The target is an AlpA family phage regulatory protein from Vibrio.

Target sequence: MHTLVNKPFDRLLTVKEVSAIMGRSPKTLWRWWKVEKRFPVPIKSRNRALGWRESQIEHFLSQHSSD

Starting nanobody, numbered sequentially along the chain: QVQLQESGGGLVQAGGSLRLSCAASGSTSGIYFMGWYRQAPGKEREFVAGIPFLRTEKYADSVKGRFTISRDNAKNTVYLQMNSLKPEDTAVYYCAVKKLVYDGEDDPDFRIKNYWGQGTQVTVSS

Structure prediction before any mutation:
């Protein structure tokens, strides 16, 4: 589950999509990355988070799973 | 809690096809993986197919090319289309769901919790 294979694209997931995957509100995700520095840096436009790349989320999940 | 409802098992002749369904309900937020495992008499439960929310479907080598997994996110349902069935595919098929579980909202560390269905029998006669 950790291979960054040569795929045609690395899809940009919206904040809403990442919120659903993580089971956490966008407010919580913002706090994790911005305040606590414990979540991947989002792709931004003019200080507004657009979302995260699939590879960023996959890496995070692989690094923080305890089981 | 996540509740899993499986359906679609049965008896089929070798070379035939079956389609399994598994619907998830309850606390479905944070489900990032849905899939199928199977257990034949006298053997350990083994992975068959899975569809991670973010990733391409995964298959056990023994079923590649014959089984296809798909997902309907609107219904929180995963399907397993089983074609070209062989007697060695005979087993109880279990739906499995993996969900992220946190101790508190402020902690990004999580555990993975697995939920299992009751199982549905698939029997392939020669």

Every structure and binding outcome here is computed rather than measured.

The first design mutates the binder's leucine 54, which rests against target Leu13, Ile57 and Glu58, to phenylalanine. With this installed, the nanobody is predicted to bind about equally well. The ring cannot be placed reliably, so its contacts explain nothing, and the starting sequence remains the working design.

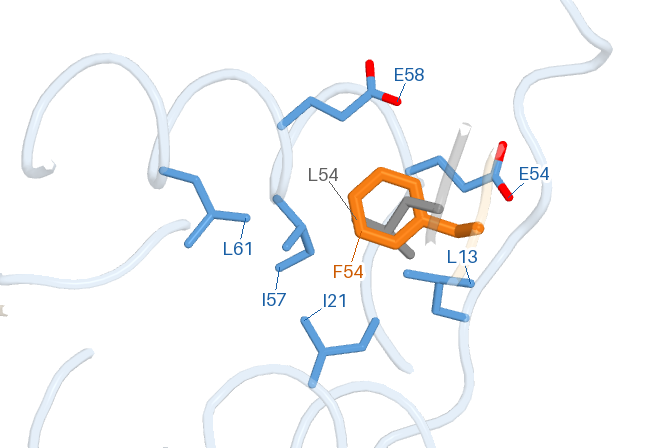
Leucine 54 to phenylalanine near target Leu13, Ile57 and Glu58, with the old side chain gray, the new one orange and target residues blue. In every panel, a dashed line is a polar contact in that particular model; the text goes by what most predictions agree on, which may be fewer bonds.

Next come proline 52 to phenylalanine and aspartate 109 to glutamate. Pro52 has no steady partner, while Asp109 forms a salt bridge with target Arg38. The predicted verdict is an improved binder, which becomes the working design. Phe52 also lacks a steady partner, and Glu109 only grazes target Arg38 and His64. Elsewhere, binder Tyr32 gains target Leu61 and binder Phe53 gains target Leu13 and Glu54, while binder Gly30 and Leu54 lose contacts. The benefit may come from the loops resettling, and neither mutation can be credited alone.

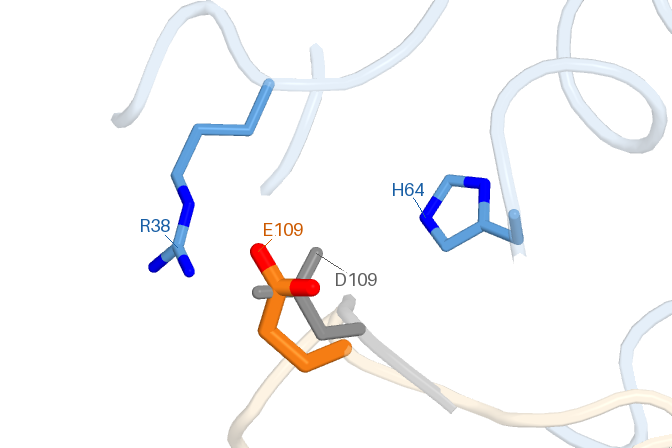
Aspartate 109 to glutamate, with target Arg38 and His64.

Phenylalanine 110 to tryptophan is paired with arginine 111 to proline, both in CDR3. Phe110 nestles among target Met22, Phe60, Leu61 and His64; Arg111 brushes Ser65 and Asp67. The pair renders the modelled binder far less sticky and is dropped. No dependable pose emerges, but tryptophan may crowd the site, or proline may distort the loop.

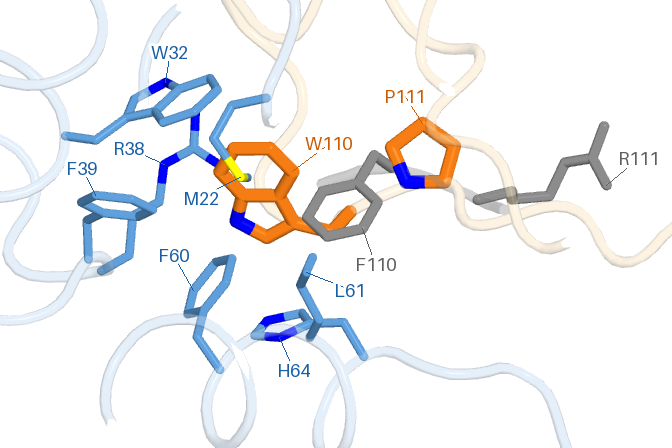
Phenylalanine 110 to tryptophan and arginine 111 to proline, with target Met22, Phe60, Leu61 and His64.

Leucine 100 to lysine alters a CDR3 residue lying against target Met22 and Leu61. Under this mutation, predicted affinity goes down, so leucine stays. The lysine's position is uncertain, though burying a charge against these hydrophobic residues would probably be costly.

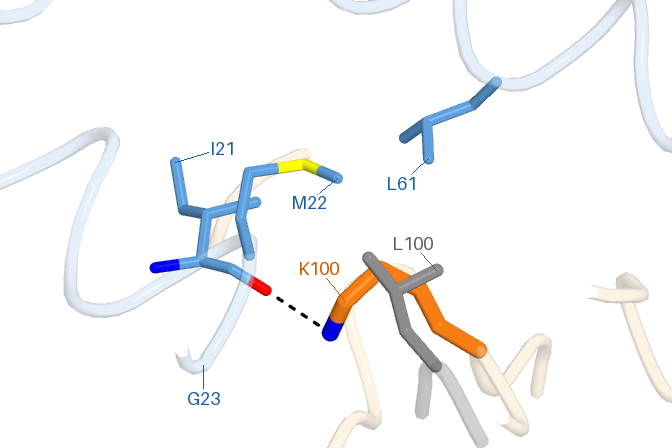
Leucine 100 to lysine, with target Met22 and Leu61.

In CDR2, threonine 56 to arginine replaces a hydrogen bond partner of target Glu54. This design underperforms the working design in predicted binding and is set aside. Arginine could in principle pair with the glutamate, but no reliable pose supports that; it may be too long for the spot.

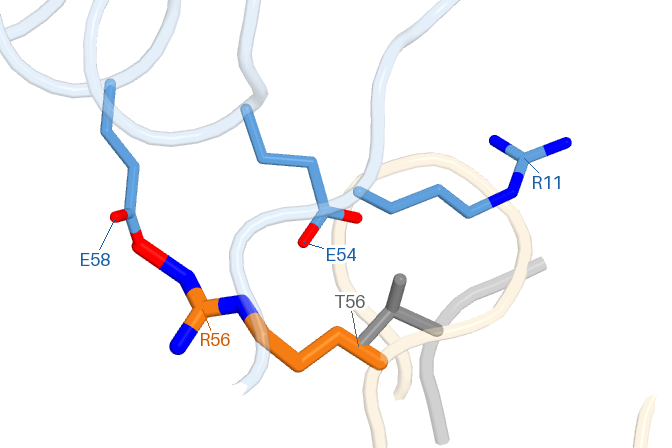
Threonine 56 to arginine, with target Arg11, Glu54 and Glu58.

Tyrosine 102 to valine follows. The tyrosine hydrogen bonds to the backbone of target Met22 and lies against Met22, Arg24 and Trp32. With valine installed, the binder is expected to be inferior, so tyrosine is retained. The new contacts are unresolved, but valine presumably lacks both the reach and the hydroxyl this site uses.

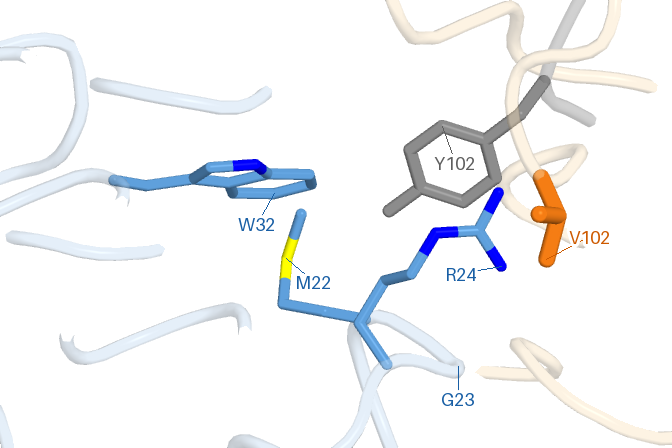
Tyrosine 102 to valine, laid onto the earlier design's pose, with target Met22, Arg24 and Trp32.

Isoleucine 112 to aspartate comes with lysine 113 to tyrosine. Ile112 touches target Ser66 and makes backbone hydrogen bonds with Ser65 and Asp67; Lys113 just reaches that aspartate. The computed verdict is an impaired binder, and neither is kept. The pose is uncertain, though repulsion between the new aspartate and target Asp67 is plausible.

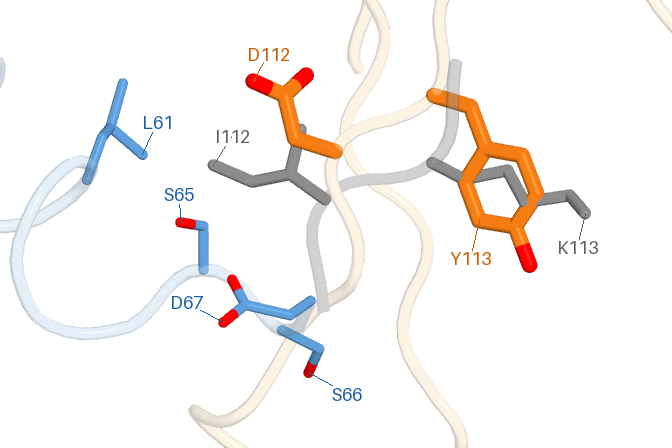
Isoleucine 112 to aspartate and lysine 113 to tyrosine, with target Ser65, Ser66 and Asp67.

Leucine 100 to tyrosine revisits the contact with target Met22 and Leu61. It leaves the binder far less sticky in the prediction and is discarded. The ring has no trustworthy placement, but together with the lysine result this suggests a site suited to a nonpolar side chain of moderate size.

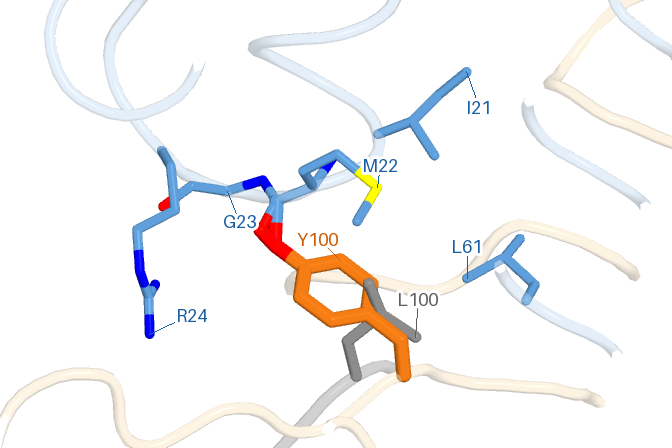
Leucine 100 to tyrosine, with target Ile21, Met22 and Leu61.

In CDR1, serine 29 to arginine changes a residue that skims target Gly23. Predicted affinity holds about steady, and serine stays. Arg29 hydrogen bonds to target Ser19 and leans on Gly23, but binder Asp107, Phe110 and Ile112 lose contacts, which may cancel the gain.

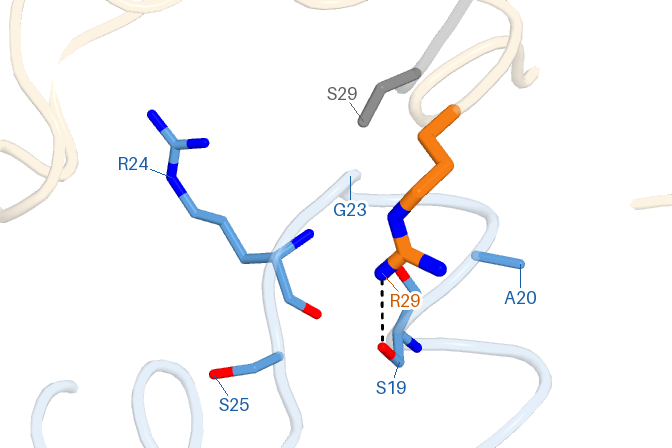
Serine 29 to arginine, with target Ser19 and Gly23.

The next design combines threonine 56 to serine, tyrosine 102 to arginine, aspartate 106 to phenylalanine and arginine 111 to leucine. On the target, the threonine bonds to Glu54, the tyrosine engages Met22, Arg24 and Trp32, the aspartate pairs with Arg31, and the arginine grazes Ser65 and Asp67. The set falls far behind the working design in predicted binding and is dropped. Without a credible pose the cause is unclear, although losing Tyr102 was already costly alone.

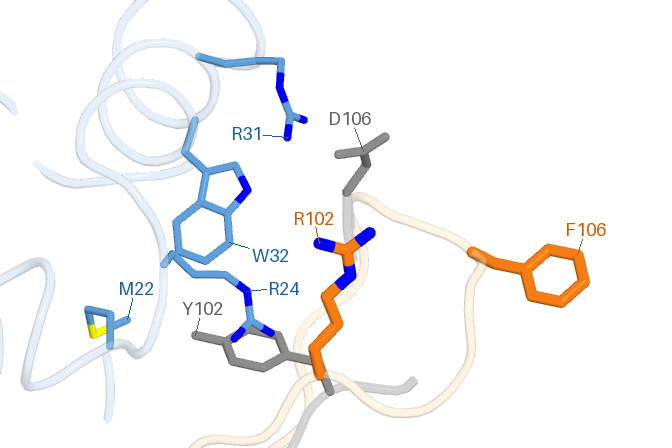
Tyrosine 102 to arginine and aspartate 106 to phenylalanine, with target Met22, Arg24, Arg31 and Trp32.

Glycine 104 to threonine now accompanies arginine 111 to leucine. Gly104 lightly touches target Arg24, as Arg111 does target Ser65 and Asp67. With both installed, the binder is predicted to be roughly equivalent, and neither is adopted. Thr104 makes a backbone hydrogen bond to target Arg24, and Leu111 rests on target Ser65. Both positions seem tolerant of these changes, so Leu111 probably did not drive the previous loss.

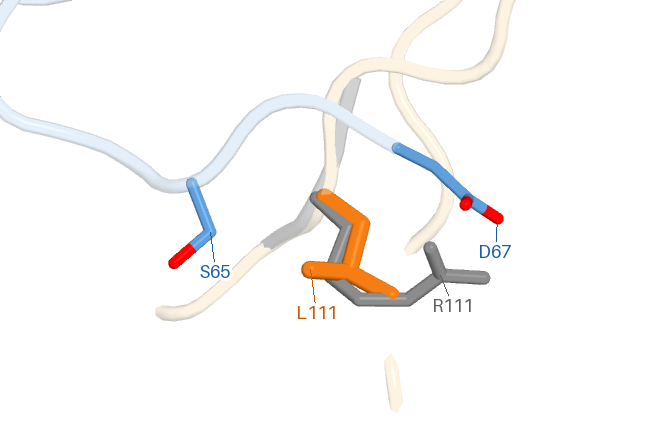
Arginine 111 to leucine, with target Ser65 and Asp67.

Threonine 56 to phenylalanine is tried with phenylalanine 110 to histidine. Thr56 bonds to target Glu54, and Phe110 contacts target Met22, Phe60, Leu61 and His64. The predicted verdict is a severely impaired binder, which is not kept. Its geometry is undetermined; losing the threonine hydroxyl and putting a polar ring on a largely hydrophobic patch could each contribute.

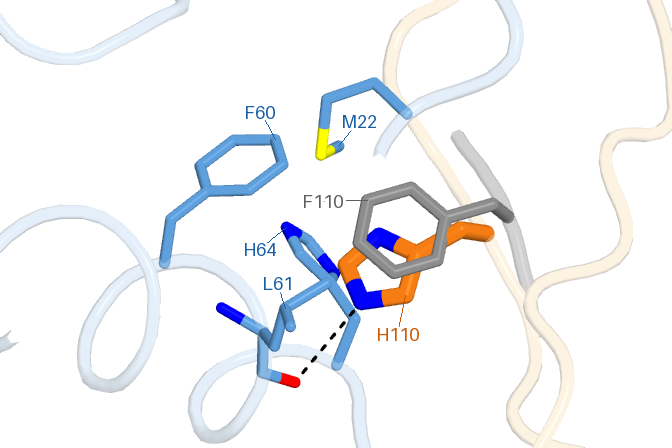
Phenylalanine 110 to histidine, with target Met22, Phe60, Leu61 and His64.

Proline 108 to tyrosine changes a CDR3 residue seated on target Trp32 and Arg38. Under this mutation, predicted affinity goes up, giving a new working design. Tyr108 keeps those partners, reaches target Phe60 and hydrogen bonds to the backbone of Arg38. Nearby, binder Asp106 and Asp107 trade their salt bridge partners, target Arg31 and Arg38. The ring probably helps by covering surface beyond proline's reach while adding a polar anchor.

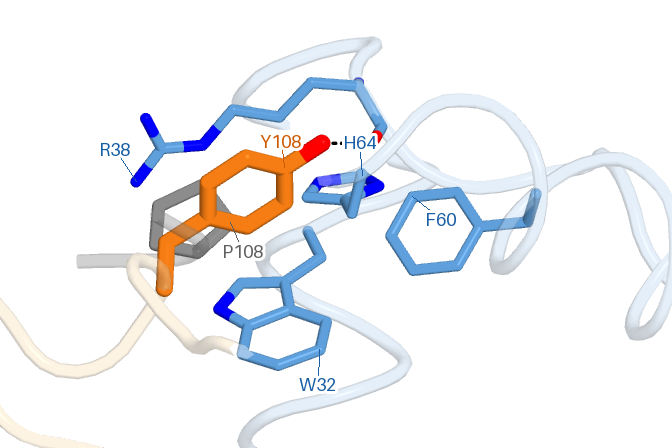
Proline 108 to tyrosine, with target Trp32, Arg38, Phe60 and His64.

Another design joins tyrosine 32 to phenylalanine, phenylalanine 53 to glycine, leucine 54 to glycine and aspartate 107 to alanine. Tyr32 touches target Ile21 and Leu61; Phe53 covers those plus target Leu13, Glu54, Ile57 and Glu58. Leu54 meets target Ile21, and Asp107 bonds with target Arg24, Arg31 and Trp32. Together the mutations make the modelled binder stickier, and all are carried forward. Phe32 keeps its predecessor's partners, Ala107 retains only the backbone bond to target Arg24, and the glycines make little or no contact. Binder Phe52, however, now settles onto target Glu54, Glu58 and Leu61. A more flexible CDR2 may let it take over from Phe53, though no single mutation is isolated.

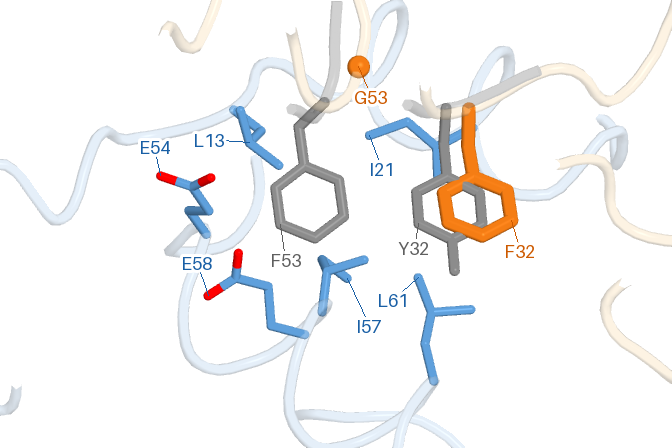
Phenylalanine 53 to glycine and tyrosine 32 to phenylalanine, with target Leu13, Ile21, Ile57 and Leu61.

Tyrosine 102 to glutamine is combined with glycine 104 to glutamine. Tyr102 still engages target Met22, Arg24 and Trp32, and Gly104 now has a backbone hydrogen bond to that arginine. The pair greatly underperforms the working design in predicted binding and is dropped. The pose is unreliable, but the result again suggests that the tyrosine ring is hard to replace.

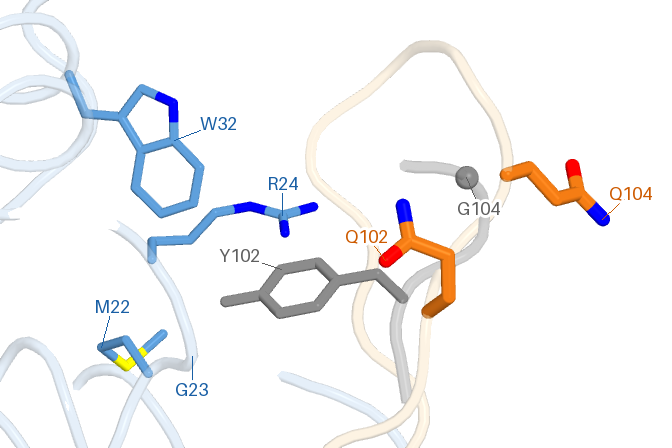
Tyrosine 102 and glycine 104 to glutamine, laid onto the earlier design's pose, with target Met22, Arg24 and Trp32.

Arginine 55 to valine comes with lysine 58 to histidine. Arg55 pairs with target Glu17 and bonds to the Leu12 backbone, close to the like-charged Arg11; Lys58 forms salt bridges with target Glu54 and Glu58. With these installed, the binder is predicted to be superior and becomes the working design. Val55 lies against target Arg11 and Glu17, and His58 hydrogen bonds to target Glu54. Relief of repulsion may outweigh the lost salt bridges and some lost packing elsewhere, but the two mutations are not tested separately.

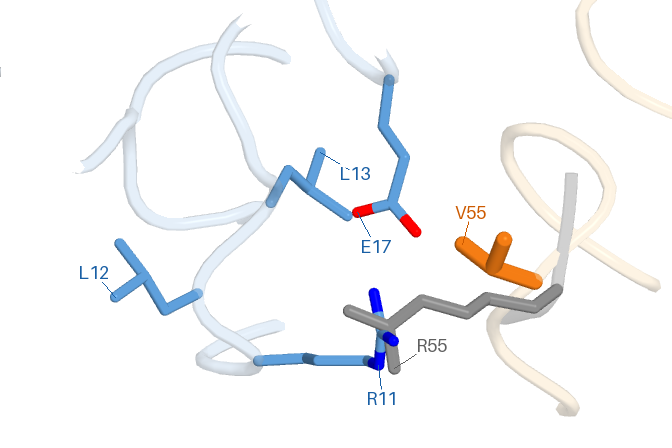
Arginine 55 to valine, with target Arg11, Leu12 and Glu17.

Histidine 58 to arginine, leucine 100 to glycine, alanine 107 to serine and tyrosine 108 to leucine are made together. On the target, the histidine bonds to Glu54, the leucine touches Met22, the alanine bonds to Arg24, and the tyrosine spans Trp32, Arg38, Phe60 and His64. The computed verdict is a greatly impaired binder, so the working design stands. No new contacts can be assigned with confidence; lost packing at binder positions 100 and 108 is a reasonable suspect.

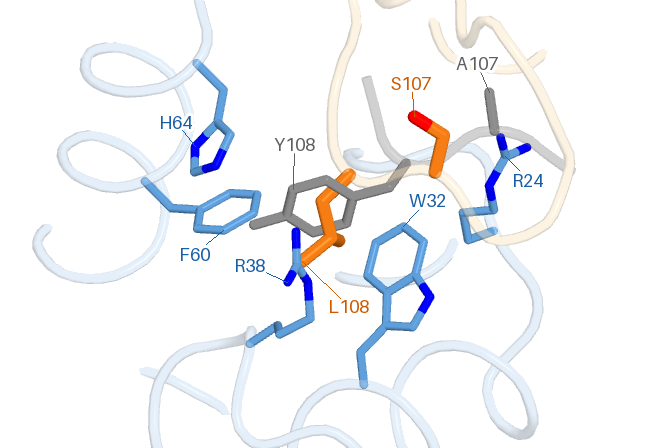
Tyrosine 108 to leucine and alanine 107 to serine, with target Arg24, Trp32, Arg38 and Phe60.

The best design overall thus carries Phe32, Phe52, Gly53, Gly54, Val55, His58, Ala107, Tyr108 and Glu109. It is predicted to bind far better than the starting nanobody, with moderate confidence in the modelled interface.

Its sequence is: QVQLQESGGGLVQAGGSLRLSCAASGSTSGIFFMGWYRQAPGKEREFVAGIFGGVTEHYADSVKGRFTISRDNAKNTVYLQMNSLKPEDTAVYYCAVKKLVYDGEDAYEFRIKNYWGQGTQVTVSS

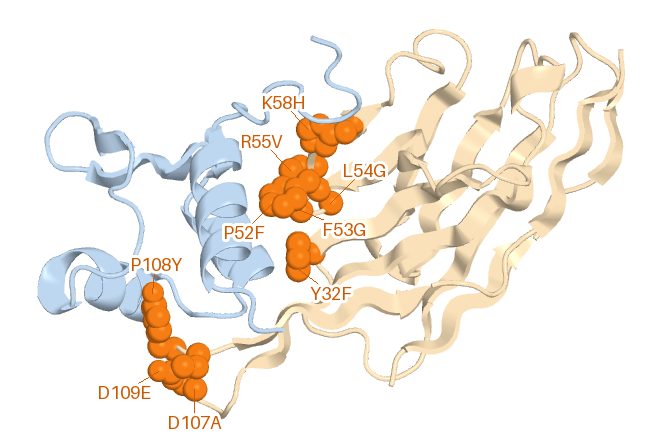
The final complex, with the target pale blue, the binder pale orange and side chains that differ from the start as orange spheres.

Against this target, the predictions favor a CDR3 built on hydrophobic and aromatic packing. They prefer a medium-sized aliphatic residue at binder position 100 against target Met22, and tyrosines at 102 and 108, which both touch target Trp32 and hydrogen bond to the target backbone. Phenylalanine at 110 appears to suit target Phe60, Leu61 and His64, although it is only ever replaced alongside other mutations.

In CDR2, they favor phenylalanine at 52 over target Ile21, Ile57 and Leu61, followed by flexible glycines, an uncharged residue at 55 beside target Arg11, and threonine at 56 and histidine at 58 bonding to target Glu54. Much of that evidence comes from combined mutations.

They disfavor charge or extra bulk at binder position 100, replacing Tyr102, and arginine at 56. Added hydrogen bonds at positions such as 29 bring no clear predicted gain, and several salt bridges appear dispensable, so covering the target's hydrophobic surface looks like the first priority.